Engineer: A phenylalanine on a target loop, met by the binder's first helix, marks this site on a TusA family sulfurtransferase from Sulfolobaceae.

The target is: MSFTVDLDKDICGSNVIDALFPNENIVYKISKNNPYFQYIKNNFKIEIIKDEGDVVYFKILTTG

The starting 91-residue minibinder is: HRLRRAQLRLRRIVARFSHALRHASSEEKIREIERVIRRARRLRRRVERLLRRDPNSRALRFLRSQVNFLIAFSRHQLRESRAALAAALAQ

Predicted complex (target, then binder):
């Protein structure tokens, strides 16, 4: 069962920092216009799980 | 091992940053963000050195991604924090 983290509700940025250490069971939810989504896309490989138009659900891919 | 030490350095930097984001005053937060950027850039230089010796390491490539994201996030946070302080001082 995947656990969803809403990055738009991250007032202090602490959940965005936790995305640095992704867990295979975590799905991230974010608005496409949130600047952190662009920073994530630019620096990580991601897998889109669901795209609702304004909001995407994705996983951050790791290797290892 | 060098990879594990670099990974631990990243976690230590992030833990300090997370604490500062939650608890520091505006001026102290700016100082802590500046510190994070300096340490993350130093760590990036170390990771790039390791990658030159082992360019196909997926773990090192991912560590580079983590450090690059931390720098970008921190620069954004610094810009926002400085703008907020400047606005407050200008009244």
């Amino acid at each position: 069962m995947s656990f969803t983290v809403d990055l738009d509700k991250d007032i202090c940025g602490s959940n965005v920092i936790d995305a640095l250490f992704p867990n295979e069971n975590i799905v991230y939810k974010i608005s496409k216009n949130n600047p952190y989504f662009q920073y994530i896309k630019n620096n990580f490989k991601i897998e889109i799980i669901k795209d609702e138009g304004d909001v995407v659900y994705f996983k951050i891919l790791t290797t290892g | 091992h060098r990879l594990r030490r670099a990974q631990l350095r990243l976690r230590r930097i992030v833990a300090r940053f997370s604490h500062a984001l939650r608890h520091a005053s505006s001026e102290e937060k700016i100082r802590e963000i500046e510190r994070v950027i300096r340490r993350a850039r130093r760590l990036r230089r170390r990771v790039e050195r390791l990658l030159r010796r082992d360019p196909n390491s997926r773990a090192l490539r991912f560590l580079r991604s983590q450090v690059n994201f931390l720098i970008a996030f921190s620069r954004h946070q610094l810009r926002e924090s400085r703008a907020a302080l400047a606005a407050a001082l200008a009244q």

Analyst: That is target F21. Binder helix 3 covers the neighboring surface, including target L20, Y36, Y39 and F44. All structures and binding outcomes here are computed, and none is measured.

Engineer: Binder L10 touches target F21, and binder F73 rests against target G13, V16, I17 and Y36. Would ordering L10G+F73P give me a better binder?

Analyst: No, a far worse one is predicted, with no reliable placement on the target. Both swaps remove hydrophobic bulk and probably destabilize their helices.

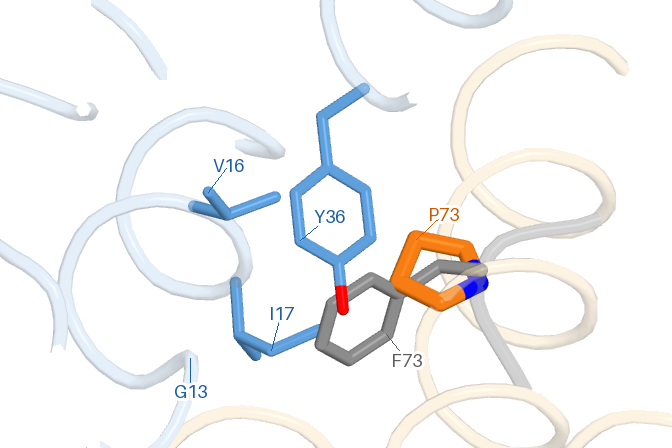
F73P beside target G13, V16, I17 and Y36, with the old side chain gray, the new one orange and target residues blue. Dashes in these pictures mark polar contacts in a single prediction; some don't hold up in repeat predictions, and the text doesn't count them.

Engineer: Also on helix 3, F62 contacts target P22, F44 and T62. Is F62M+F73H harmful or helpful?

Analyst: Very harmful, the prediction suggests, and the binding arrangement becomes uncertain. Histidine may be too polar beside target V16 and I17, though losing the ring at binder position 62 could also matter.

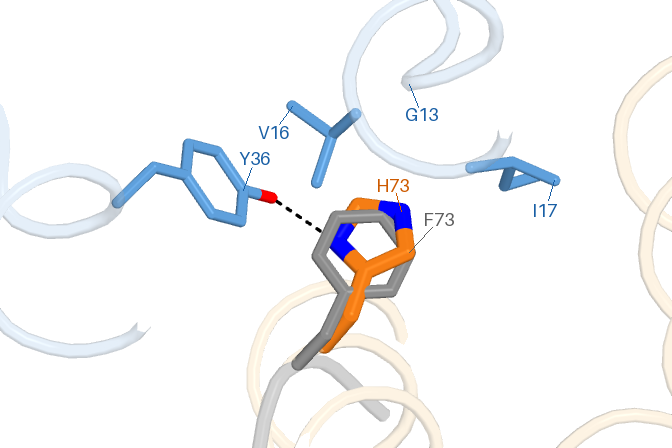
F73H beside target G13, V16, I17 and Y36.

Engineer: Binder S65 touches target F44 and hydrogen-bonds to the N43 backbone. Binder H76 meets target P35, Y36 and Y39, hydrogen-bonding to the last. Does S65T+H76M at least match the start?

Analyst: No, it is predicted to fall short. Threonine retains only target F44, and methionine only Y36. Losing the hydrogen bonds is a likely cost.

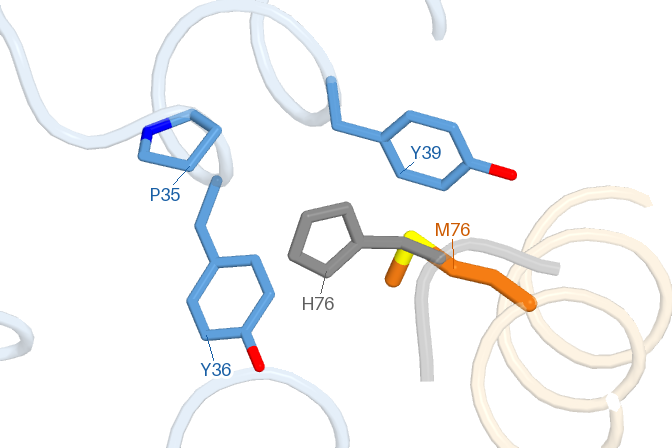
H76M beside target P35, Y36 and Y39.

Engineer: S18, on binder helix 1, only grazes target I17. How does S18R+F73V bind compared with the start?

Analyst: More tightly, as modelled, so it becomes the current lead. Arginine lies against target I17 and forms a salt bridge with D18, while valine keeps target V16 and Y36. The new charge pair plausibly drives the gain.

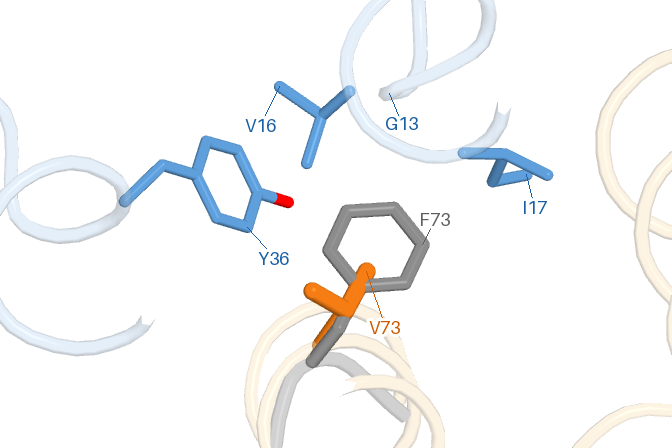
F73V beside target G13, V16, I17 and Y36.

Engineer: Binder F17 touches target I17, while H1 in a binder loop and E80 on helix 3 have no lasting contact. What does H1S+F17M+E80D do to binding?

Analyst: Improvement, by prediction, and this is now the current lead. Methionine keeps target I17, which binder V73 gains and R18 loses, and binder L21 reaches target G13. A flexible side chain may let the helices settle differently, but no swap is isolated.

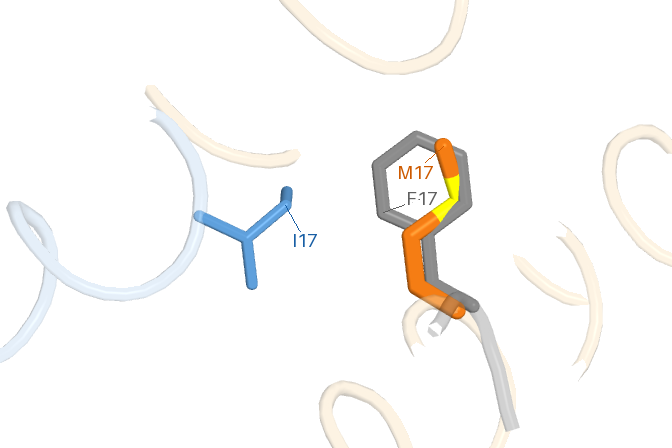
F17M beside target I17.

Engineer: Binder F62 and S65 both lean on target F44. Would F62S+S65R be an upgrade?

Analyst: No, a large predicted downgrade. Arginine keeps the bond to target N43, but serine loses target P22, F44 and T62, and binder L10 leaves target F21. Uncovering that largely hydrophobic surface probably hurts.

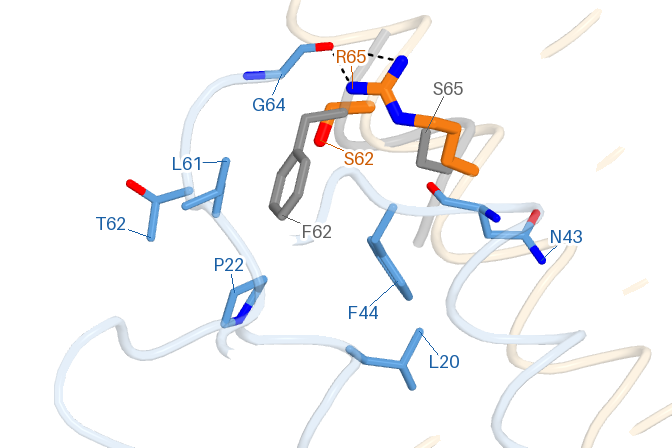
F62S+S65R near target P22, N43, F44 and T62.

Engineer: Binder R18 pairs with target D18, and binder A72 sits against target Y39. Would ordering R18S+A72S get me something better?

Analyst: No, a worse binder is expected. Binder S72 still meets target Y39, but S18 merely brushes target I17. The missing salt bridge is the likeliest cause.

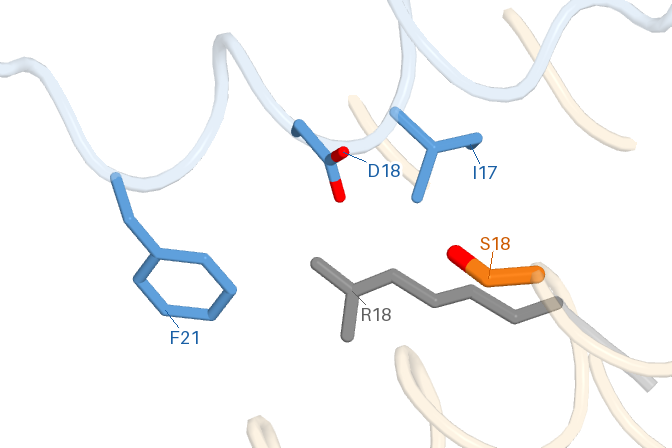
R18S beside target I17, D18 and F21.

Engineer: Midway along helix 3, F69 nestles among target V16, L20, Y39, I40, N43 and F44. Binder S65 bonds to that N43, which binder N68 skims. Is S65Q+N68R+F69I harmful or helpful?

Analyst: Severely harmful in the prediction. Isoleucine loses target V16, Y39 and I40, glutamine loses the backbone bond, and arginine stays peripheral. A shorter, branched side chain probably cannot fill the ring's pocket.

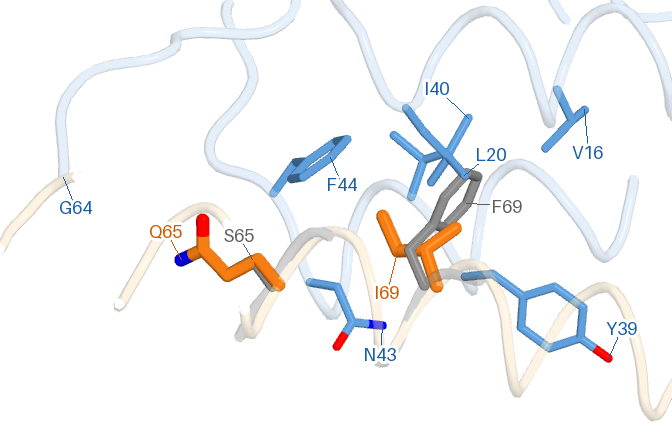
F69I+S65Q near target V16, L20, Y39, I40, N43 and F44.

Engineer: Binder L21, on helix 1, touches target G13, and binder F69 occupies that pocket. I need something at least as good as the current lead. Does L21M+F69E clear that bar?

Analyst: No, it is computed to fall far short, and no dependable complex emerges. Burying glutamate's charge among hydrophobic residues would likely be costly.

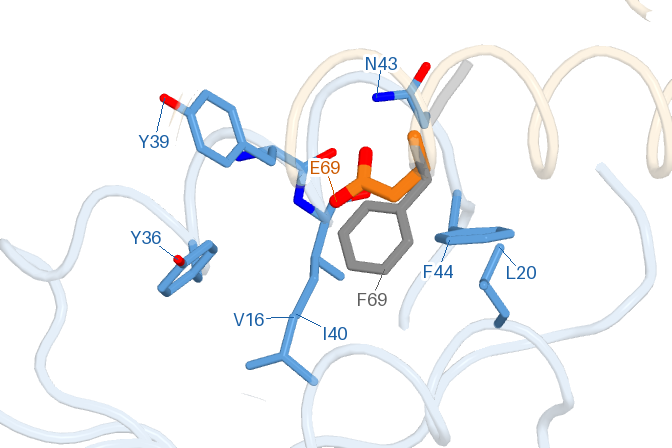
F69E, overlaid on the earlier design's pose, near target L20, Y39, I40 and F44.

Engineer: R44 on binder helix 2, and R79 and S81 on helix 3, make no persistent target contact. How does R44Q+R79A+S81T compare?

Analyst: It is predicted to bind about as well as the current lead, which stays. The replacements also remain off the interface, which may explain the tolerance, although binder R18 picks up target I17.

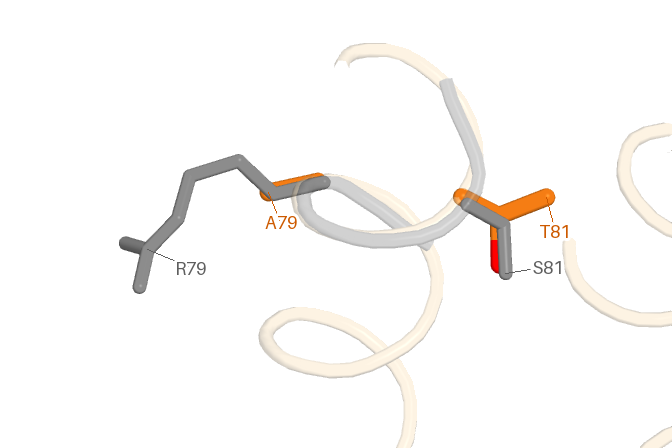
R79A+S81T, with no target residue near enough to draw.

Engineer: Binder R11 lies on target F21, while binder F69 and A72 share target Y39. What is your verdict on R11L+F69Q+A72I?

Analyst: Decline, predicted to be steep, with no trustworthy pose. Polar glutamine in the hydrophobic pocket is a reasonable suspect, though either accompanying swap could contribute.

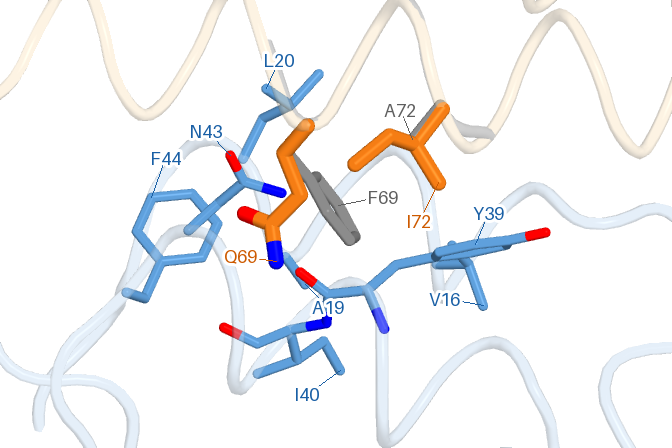
F69Q+A72I, overlaid on the earlier design's pose, near target L20, Y39 and F44.

Engineer: Binder Q66 touches target L20 and F44 and hydrogen-bonds to the L20 backbone. Binder V73 meets target V16, I17 and Y36. Would R11F+Q66L+V73I be an upgrade?

Analyst: No, a major downgrade as modelled. Phenylalanine keeps target F21, but leucine cannot make the backbone bond, and isoleucine retains only target Y36. Binder M17 and L21 also lose contact, so a poorer fit may compound the missing bond.

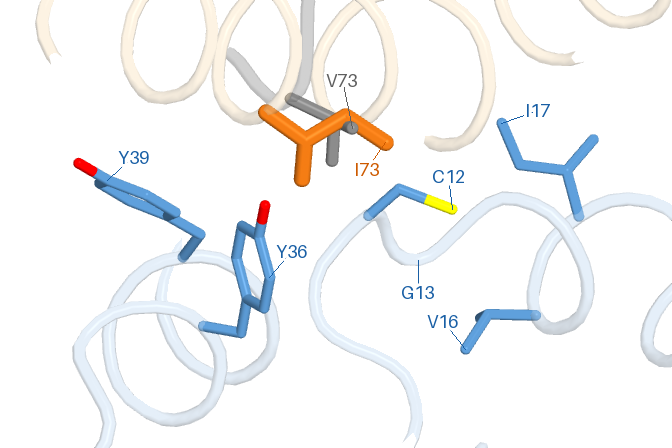
V73I beside target V16, I17 and Y36.

Engineer: V14 on binder helix 1 contacts target F21, and binder N68 hardly reaches target N43. Would ordering V14M+N68D give me a better binder?

Analyst: No, the prediction is much worse. Yet methionine adds target I17 and L20, and aspartate remains marginal, so the contacts do not explain the drop.

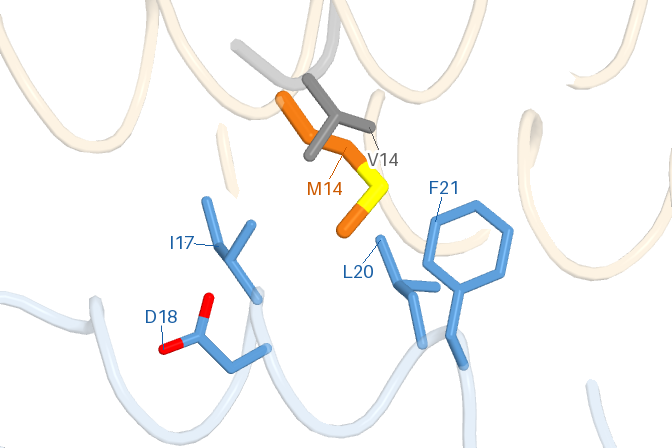
V14M beside target I17, D18, L20 and F21.

Engineer: Binder R18 pairs with target D18. On helix 3, L70 touches target L20 and Q77 hydrogen-bonds to target Y36. Is R18K+L70V+Q77M harmful or helpful?

Analyst: Strongly harmful to predicted binding. Lysine preserves the salt bridge and valine keeps target L20, while methionine trades the hydrogen bond for contact with target G13. That trade may hurt, as might reduced bulk at binder position 70.

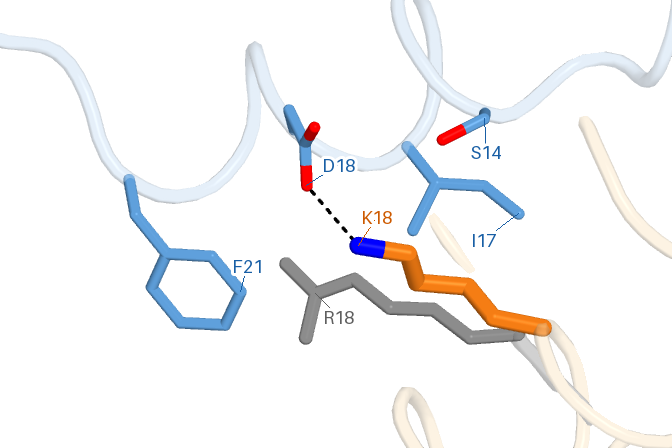
R18K beside target S14, I17, D18 and F21.

Engineer: Binder loop residue H23 has no stable contact, S65 bonds to target N43, and V73 touches target V16, I17 and Y36. Is H23Q+S65G+V73F at least as good as the current lead?

Analyst: Yes, it roughly matches it in prediction, without replacing it. Glycine gives up the backbone bond, while phenylalanine adds target G13. Either that bond is dispensable or the ring compensates.

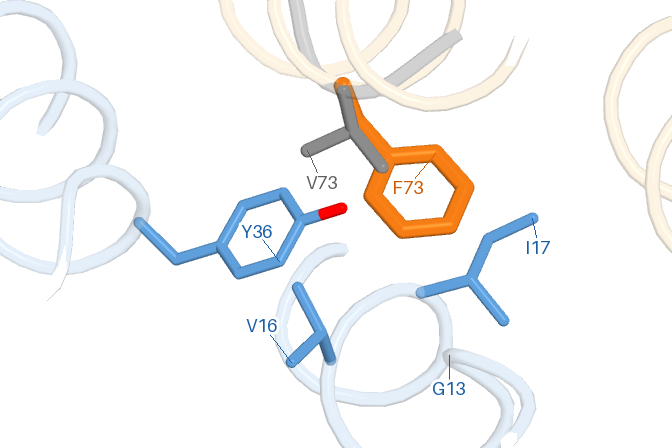
V73F beside target G13, V16, I17 and Y36.

Engineer: Take the same helix 3 positions with A24, a binder loop residue off the interface. How does A24G+S65R+V73F bind?

Analyst: More weakly than the current lead, as computed. The ring makes the same contacts as in the previous variant. Arginine bonds to the backbones of target N43 and G64 but approaches target K45, so charge repulsion may outweigh its added contacts.

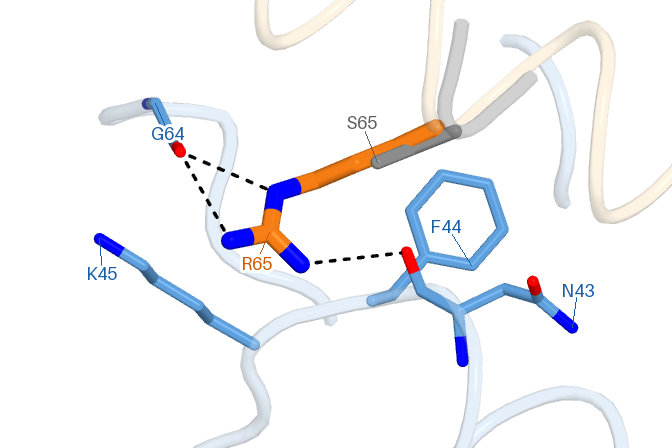
S65R beside target N43, F44, K45 and G64.

Engineer: Binder R11 contacts target F21, Q66 bonds to target L20, and F69 fills the central pocket. Suppose someone swaps in R11W+Q66V+F69S. Is that an upgrade?

Analyst: No, a severe predicted downgrade, with no convincing placement. Removing both the pocket's ring and glutamine's hydrogen-bonding group probably undermines helix 3's hold.

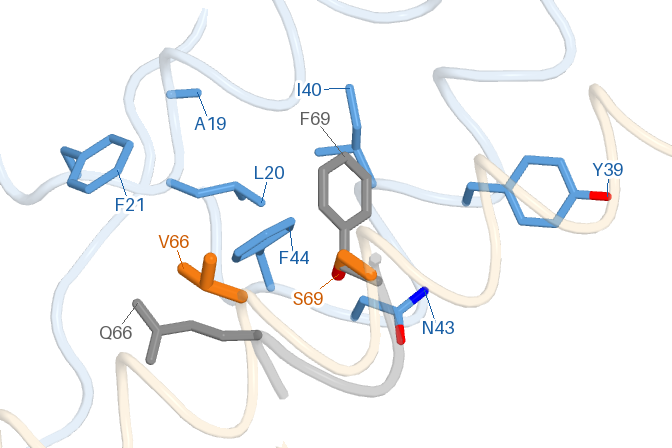
F69S+Q66V near target L20, F21, Y39 and F44.

Engineer: Binder loop residue S25 has no regular target partner, and Q77 bonds to target Y36. Would ordering S25P+Q77W improve on what I have?

Analyst: Yes, a better binder is predicted, and it becomes the current lead. Tryptophan keeps that bond and covers target G13, V16 and I17, while binder V73 leaves the latter pair and meets target Y39. A broad ring carrying a hydrogen-bond donor seems to suit this spot, though proline may contribute.

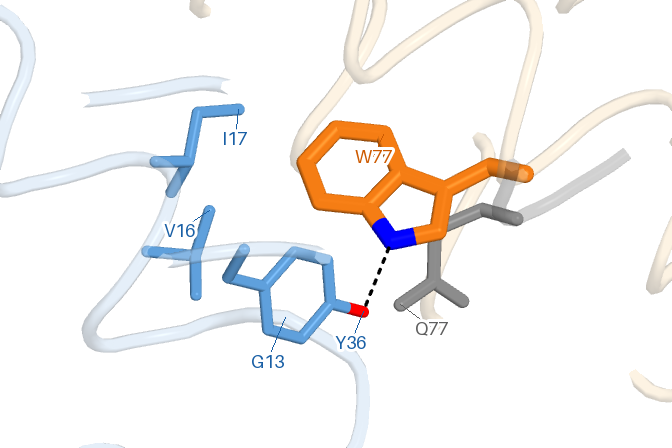
Q77W beside target G13, V16, I17 and Y36.

Engineer: Binder L10 rests on target F21, and binder A72 on target Y39. What follows from L10S+A72L?

Analyst: Decline, and a large one by prediction. Serine scarcely reaches target F21, leucine adds target Y36, and binder V14 and M17 lose target I17. Lost hydrophobic cover, crowding by leucine, or both could be responsible.

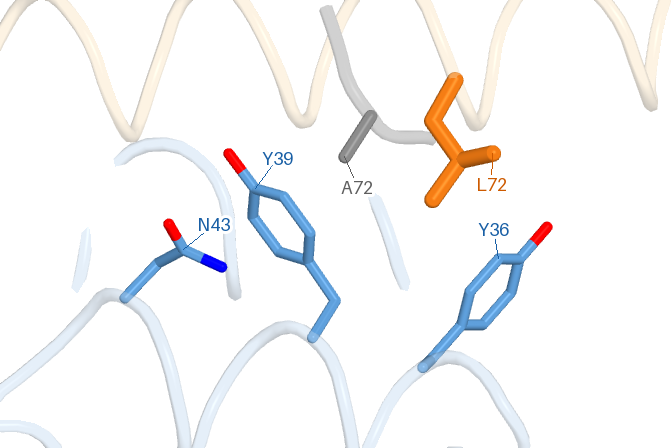
A72L beside target Y36, Y39 and N43.

Engineer: Which design is best overall?

Analyst: The one carrying H1S+F17M+S18R+S25P+F73V+Q77W+E80D. It is predicted to bind far better than the start, with a confidently modelled interface.

Its sequence is: SRLRRAQLRLRRIVARMRHALRHAPSEEKIREIERVIRRARRLRRRVERLLRRDPNSRALRFLRSQVNFLIAVSRHWLRDSRAALAAALAQ

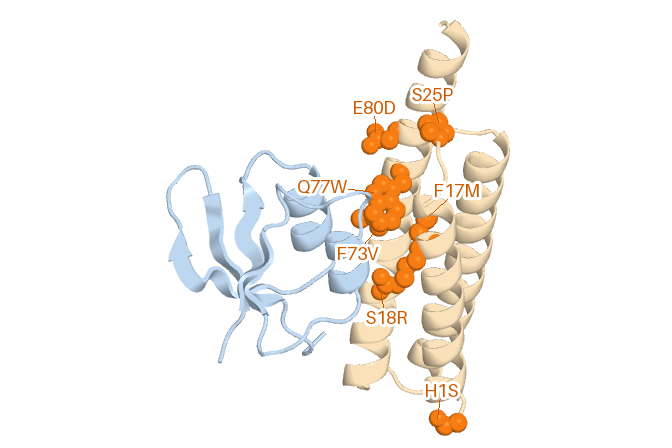
The final complex, with the target pale blue, the binder pale orange and side chains that differ from the start as orange spheres.

Engineer: What does this target want from a binder?

Analyst: The predictions favor a hydrophobic center edged with polar bonds, though the swaps come in groups, so individual roles are inferred. On binder helix 3, that means aromatic F69 in the pocket around target L20, Y39 and F44, aromatic F62 by target P22, and W77 covering target V16 and I17 while bonding to Y36. Binder Q66 and H76 supply hydrogen bonds, and L70 adds hydrophobic contact. Positions 65 and 72 appear best kept small, and 73 accepts valine or phenylalanine.

On helix 1, they favor L10, R11 and V14 around target F21, M17 against target I17, and R18 paired with target D18. They disfavor variants that shrink binder L10 or F62, replace the ring of F69, put proline in helix 3, or bring positive charge near target K45. Extra contacts alone are no guarantee of better predicted binding.